The target is a helix-turn-helix protein from Burkholderiaceae.

Target sequence: MTTAPSSPLTVKEAAQALAVSDGRVMQFLRAGVLTRAANPDPSSVLGRPKHHVDPSSVEALRLARALAQVDKTSREARRQTFLAGRQRLQTLRDAQAQGLLTPADAARELGVSRQMLHFHVHRGNLVTVTVAGRRLVQRSDLDVFKQLRDER

Starting minibinder sequence: DVALRIIANWPKLFLKFFGNGGFNPDDHPFEEIKEFRREVGQSLRDVIRLYKYVKSMKRNIVVRAVLRSLERPIRDLIEMYRSLERILRSWQ

Computed backbone of the complex, before any changes:
């Protein structure tokens, strides 16, 4: 099964599409990274063949170069998660041992949904501290919030 | 250019989910987590579409390399989506 290809690209058009020099396109053609267009130029009488480039090969290379750039970002993000994950868990266990509550525990104690708890935190009505990148609630702040709610 | 927008988009989602020691659901309201799941799902569908588009091209060394390079983002987006699903269920 064949698809109808786009018109072959000149070296200049391929260079523009890839944001590289004409010479770099010629290097890609010589290396087989880009593919010459299948048809000879039947109208060429200039004595020097004009190089044309298969547009699918230009598109594939364009995508490959874009993907190479973003691959660094995803590898770094995952590495940061691995490196921080164990330390974060230990810090959070230590904080909970010292009486800091997760939002889930605070919501349970207040008798509200987690959504309502986040609403109170977002509005500044319930004070939190940040520990290892997580918002936790000190027992004293929770008790103050409960007292003010009950006296209302 | 649709393909380049797809490629530019998932790194932003990767950084939000995997960066800075990982996504912390306790720092976000439920509706923000729900929107994040939607964005991840849309990105996943878009990357799968891109994969099928490249798979339809005449196979060469570059096309094969692109296909291999897209497999990791697809797996990562699936993992992100499933993780966000579990988080949202735990709130219900």
């Amino acid at each position: 099964m064949t698809t109808a290809p786009s018109s072959p690209l000149t070296v200049k058009e391929a260079a523009q599409a890839l944001a590289v020099s004409d010479g770099r396109v010629m290097q890609f053609l010589r290396a087989g990274v880009l593919t010459r267009a299948a048809n000879p130029d039947p109208s060429s009488v200039l004595g020097r063949p004009k190089h044309h480039v298969d547009p699918s090969s230009v598109e594939a290379l364009r995508l490959a170069r874009a993907l190479a750039q973003v691959d660094k970002t995803s590898r770094e993000a995952r590495r940061q998660t691995f490196l921080a994950g164990r330390q974060r868990l230990q810090t959070l266990r230590d904080a909970q041992a010292q009486g800091l509550l997760t939002p889930a525990d605070a919501a349970r104690e207040l008798g509200v949904s987690r959504q309502m708890l986040h609403f109170h935190v977002h509005r500044g009505n319930l004070v939190t501290v940040t520990v290892a990148g997580r918002r936790l609630v000190q027992r004293s702040d929770l008790d103050v919030f409960k007292q003010l709610r009950d006296e209302r | 250019d649709v393909a380049l927008r797809i490629i530019a988009n998932w790194p932003k989602l990767f950084l939000k989910f995997f960066g800075n020691g990982g996504f912390n659901p306790d720092d976000h309201p439920f509706e923000e987590i729900k929107e994040f799941r939607r964005e991840v799902g849309q990105s996943l569908r878009d990357v799968i579409r891109l994969y099928k588009y490249v798979k339809s091209m005449k196979r060469n060394i570059v096309v094969r390399a692109v296909l291999r390079s897209l497999e990791r983002p697809i797996r990562d987006l699936i993992e992100m989506y499933r993780s966000l699903e579990r988080i949202l269920r735990s709130w219900q």

Nothing was tested at the bench: all structures and effects on binding are a model's predictions.

## Variant 1: positions 27 and 31

The binder's first replacements were D to K at position 27 and E to A at position 31. D27, in a loop, hydrogen-bonded to the backbone of target R135, while E31, in helix 2, had no steady partner on the target. The pair was predicted to be neutral and was not kept. Neither new residue held a contact, suggesting that the hydrogen bond contributed little.

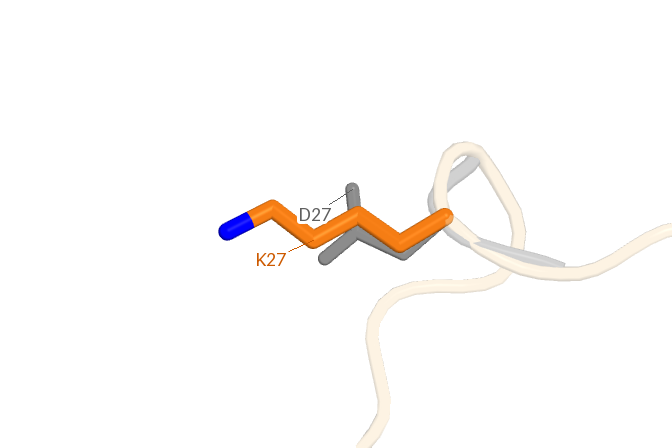
D to K at position 27, with the old binder overlaid on the new pose (old side chain gray, new orange, target residues blue in close-ups, though none is near enough here). Throughout, dashed lines are the polar contacts of just the one model drawn; the description keeps to bonds found in a majority of the models.

## Variant 2: position 27

D to N at position 27 removed the charge from the residue bonded to target R135. The modelled interaction stayed about the same, and D27 remained. N27 made no lasting contact, another sign that this bond was dispensable.

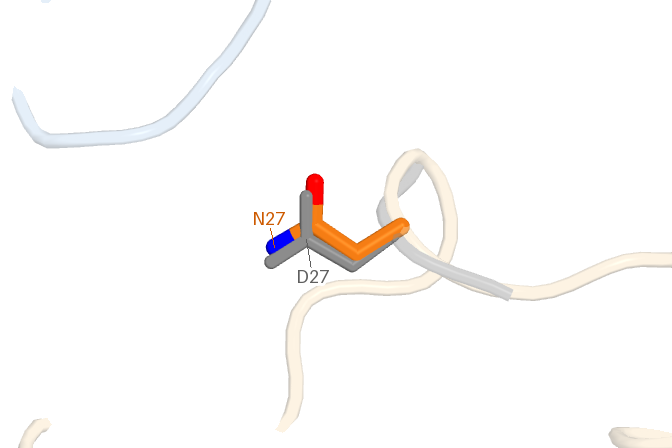
D to N at position 27, with the old binder overlaid on the new pose and no target residue near enough to draw.

## Variant 3: positions 15 and 22

This variant combined L to T at position 15 with G to M at position 22. L15, in helix 1, rested against target T73, and the loop residue G22 grazed target T81 and R88. Predicted binding hardly changed, so neither was adopted. T15 lost its contact, M22 only brushed target G85 and R134, and binder W10, F14 and F18 each lost some packing. The contacts did not explain why these losses cost so little.

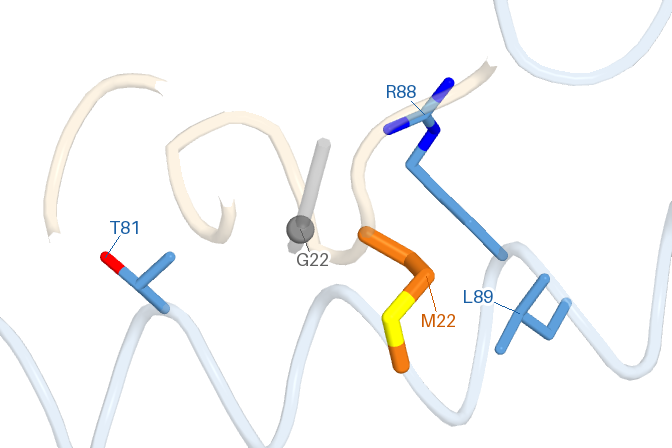
G to M at position 22, with target T81, R88 and L89.

## Variant 4: positions 7 and 11

Helix 1 received I to M at position 7 and P to L at position 11. I7 lay against target A66, L67 and V70, and P11 against V70. Together they were predicted to be neutral and were set aside. M7 kept target L67 and V70, while L11 reached T73 and S74. Binder W10 and F14 lost contacts, so gains and losses may have cancelled.

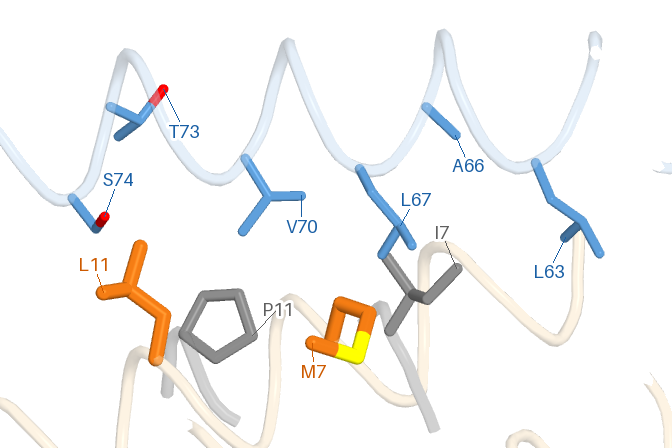
I to M at position 7 and P to L at position 11, with target L63, A66, L67, V70, T73 and S74.

## Variant 5: position 62

V to I at position 62 enlarged a helix 3 residue nestled against target V33, A60 and L61. The complex was predicted to be about as stable as before, and valine stayed. I62 touched V33 and A60 but not L61. This nonpolar patch apparently accepted an extra methylene without rewarding it.

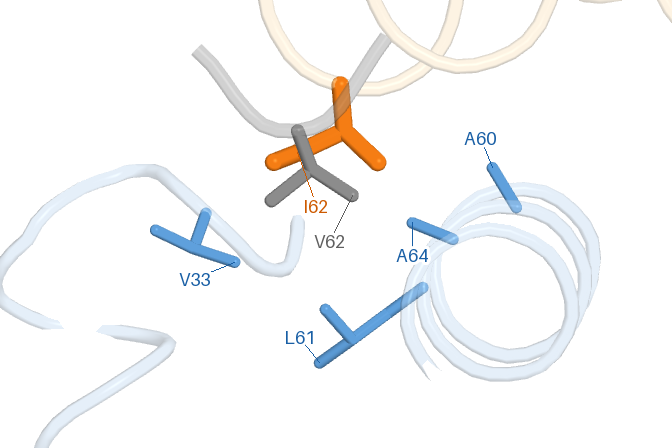
V to I at position 62, with target V33, A60, L61 and A64.

## Variant 6: positions 54 and 62

V to I at position 62 returned alongside V to K at position 54. V62 met target V33, A60 and L61, while V54, in helix 2, skimmed target L63. This variant was predicted to bind more weakly and was dropped. I62 preserved the valine's contacts, and K54 formed a salt bridge with target E59. Since I62 alone had been neutral, the lysine was the likelier cause. Placing a charge near a nonpolar surface can cost more than a salt bridge repays.

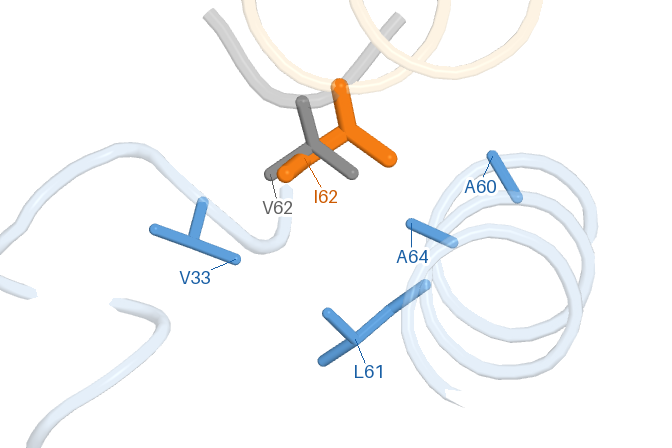
V to I at position 62, with target V33, A60, L61 and A64.

## Variant 7: position 30

F to E at position 30 put an acid in place of a helix 2 ring that leaned on target Q115. The replacement was predicted to be neutral and was not retained. E30 found no steady partner, while binder D27 gained a salt bridge with target R135. Either the ring mattered little or the new bridge compensated.

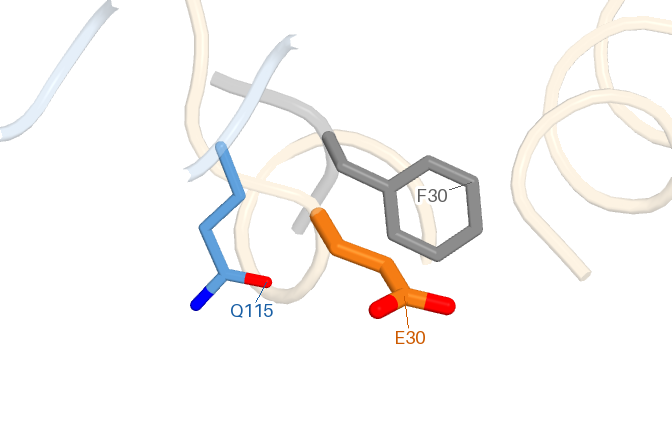
F to E at position 30, with target Q115.

## Variant 8: positions 31 and 70

E to S at position 31 was paired with L to W at position 70. E31 had no stable target contact, whereas L70, in helix 3, sat against target L67. The modelled interaction got far weaker, and the variant was discarded. The binder could not be placed reliably, so its new contacts were unknown. Crowding by the bulky tryptophan was plausible, particularly as alanine had been tolerated at position 31, but neither replacement was tried alone.

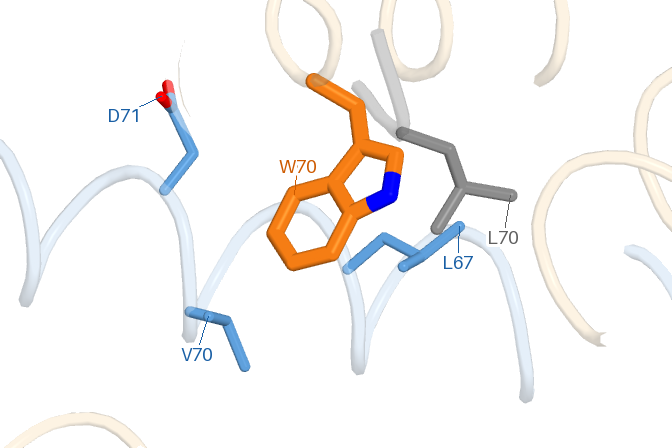
L to W at position 70, with target L67, V70 and D71.

## Variant 9: position 7

I to M at position 7 was now made alone, changing the residue that met target A66, L67 and V70. It was predicted to destabilize the complex, so isoleucine stayed. M7 lost target L67, and binder L4 lost target R62. Flexible methionine may have fitted less snugly than branched isoleucine, a cost that L11 could have masked in variant 4.

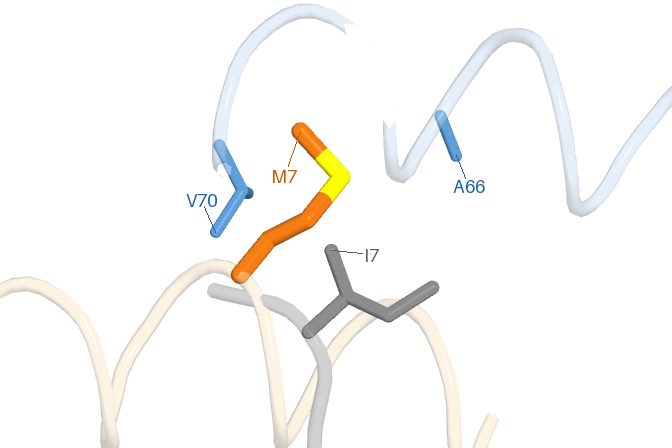
I to M at position 7, with the old binder overlaid on the new pose and target A66 and V70.

## Variant 10: position 57

M to F at position 57 changed a residue in the loop between helices 2 and 3, where it touched target E59. This variant was predicted to bind more tightly and became the best design so far. F57 kept E59 and also covered target S56 and A60. Its flat, rigid ring probably buried more of this helix surface than methionine had.

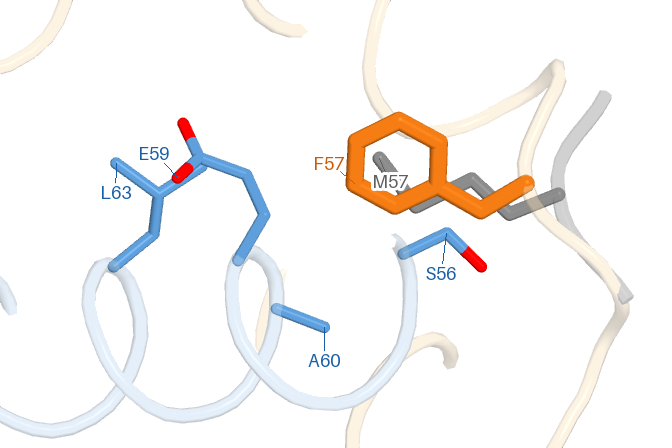
M to F at position 57, with target S56, E59, A60 and L63.

## Variant 11: positions 18 and 57

The F57 design received F to H at position 18 and F to W at position 57. F18, in helix 1, touched target T81 and hydrogen-bonded to it through the backbone; F57 covered target S56, E59 and A60. The pair was predicted to be deleterious and was not kept. H18 maintained both interactions with T81, but W57 traded target S56 for L63, and binder D1 came near the like charge of target E59. The contacts pointed toward position 57, though this variant could not separate the replacements.

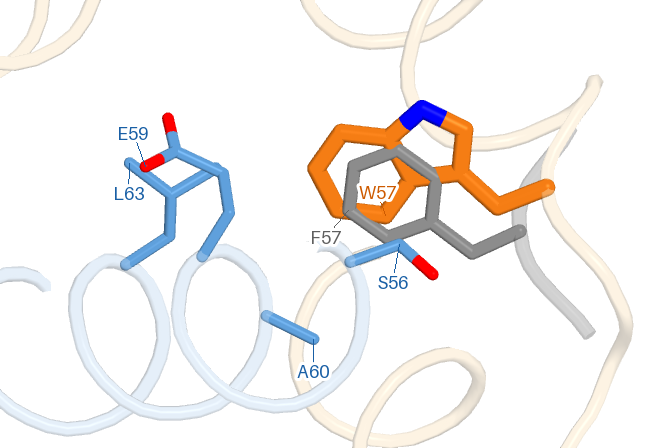
F to W at position 57, with target S56, E59, A60 and L63.

## Variant 12: position 57

F to W at position 57 was then made alone, enlarging the ring over target S56, E59 and A60. The modelled interaction got weaker, and F57 remained. W57 again exchanged S56 for L63, and binder D1 again approached target E59. Tryptophan was thus enough to lower predicted binding, perhaps because it was too large to sit as phenylalanine did.

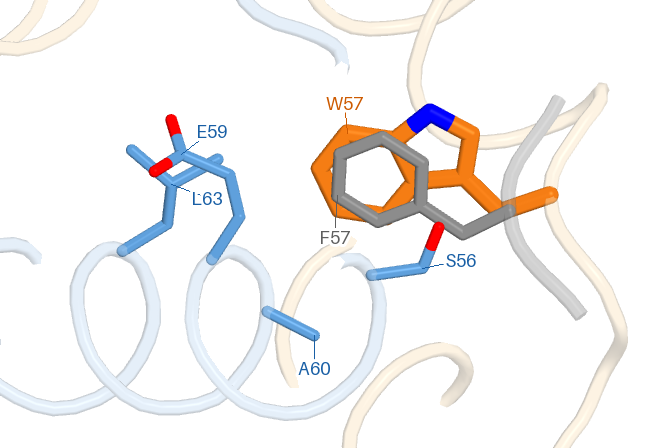
F to W at position 57, shown beside target S56, E59, A60 and L63.

## Variant 13: positions 11 and 73

P to L at position 11 was combined with P to K at position 73. P11 touched target V70, while P73, in helix 3, had no steady target contact. The pair was predicted to stabilize the complex, and both joined F57 in the best design so far. L11 spanned target V70 and T73, and K73 lay along target L67 and formed a salt bridge with D71. Binder W10 and F14 gained contacts with target S74 and R78, respectively. Proline lacks the backbone NH that helices use for hydrogen bonding, so both helices may also have become more regular. Neither replacement could be credited alone.

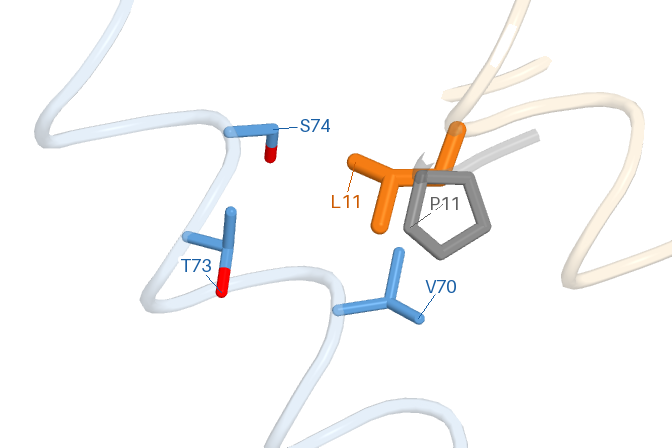
P to L at position 11, with target V70, T73 and S74.

## Variant 14: positions 28 and 53

Next came H to Y at position 28 and Y to R at position 53. The loop residue H28 grazed target H118, and Y53, in helix 2, rested on target T3. Predicted binding was essentially unchanged, and neither was carried forward. Y28 still only brushed H118, while R53 moved to target M1. The target's N-terminal tail was probably too flexible to offer much grip.

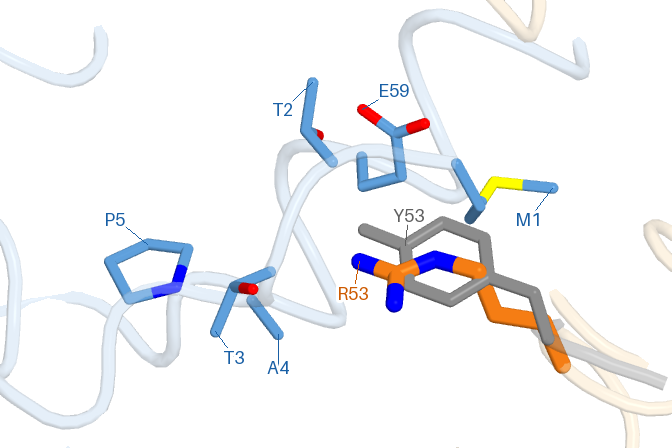
Y to R at position 53, with target M1, T2, T3, A4, P5 and E59.

## Variant 15: positions 14 and 53

F to E at position 14 accompanied Y to W at position 53. F14, in helix 1, lay against target S74 and R78, and Y53 against target T3. The combination was predicted to be neutral and was not adopted. E14 hydrogen-bonded to S74 and formed a salt bridge with R78, while W53 touched target M1, T2 and E59. Binder E79 lost its own bridge to R78, so one acid may simply have displaced another.

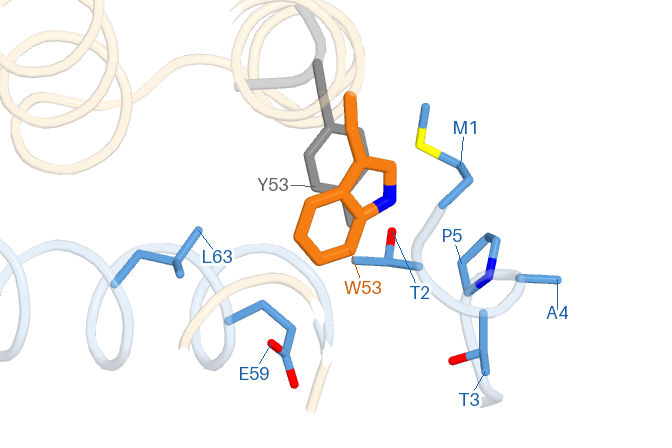
Y to W at position 53, with target M1, T2, T3, A4, P5, E59 and L63.

## The final design

Variant 13 was the best overall, carrying P to L at position 11, M to F at position 57 and P to K at position 73. It was predicted to bind far more tightly than the starting design, with a confidently modelled interface.

Final sequence: DVALRIIANWLKLFLKFFGNGGFNPDDHPFEEIKEFRREVGQSLRDVIRLYKYVKSFKRNIVVRAVLRSLERKIRDLIEMYRSLERILRSWQ

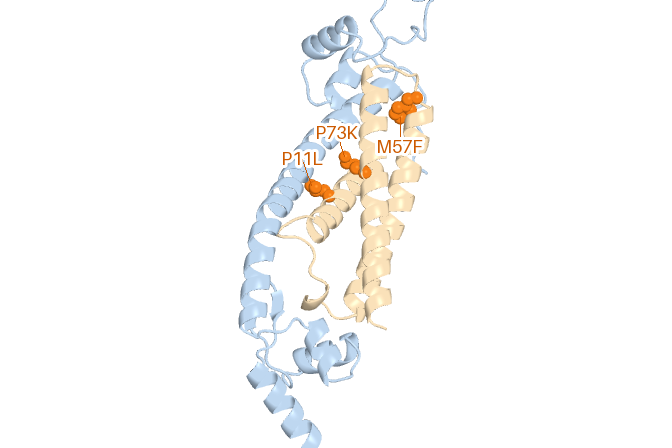
The final complex, with the target pale blue, the binder pale orange and the side chains that differ from the start as orange spheres.

The predictions favored nonpolar side chains along the target helix running from S56 to T81. Binder I7, W10, L11, V66 and L70 covered the surface around target L67 and V70, with isoleucine preferred to methionine at position 7. Phenylalanine suited binder position 57, over target S56, E59 and A60, while valine or isoleucine served at position 62. Leucine at 11 and lysine at 73 were favored as a pair over the prolines. Charged partners bordered this core: binder K73 met target D71, and binder D76 and E79 met target R78.

Binder positions 27, 28, 30 and 53 tolerated the changes tried without predicted gain. The predictions argued against tryptophan at position 57 and, less certainly because they were never tried alone, lysine at 54 and tryptophan at 70. They favored side chains that fitted the surface closely, and extra bulk or a new salt bridge did not guarantee a stronger modelled interaction.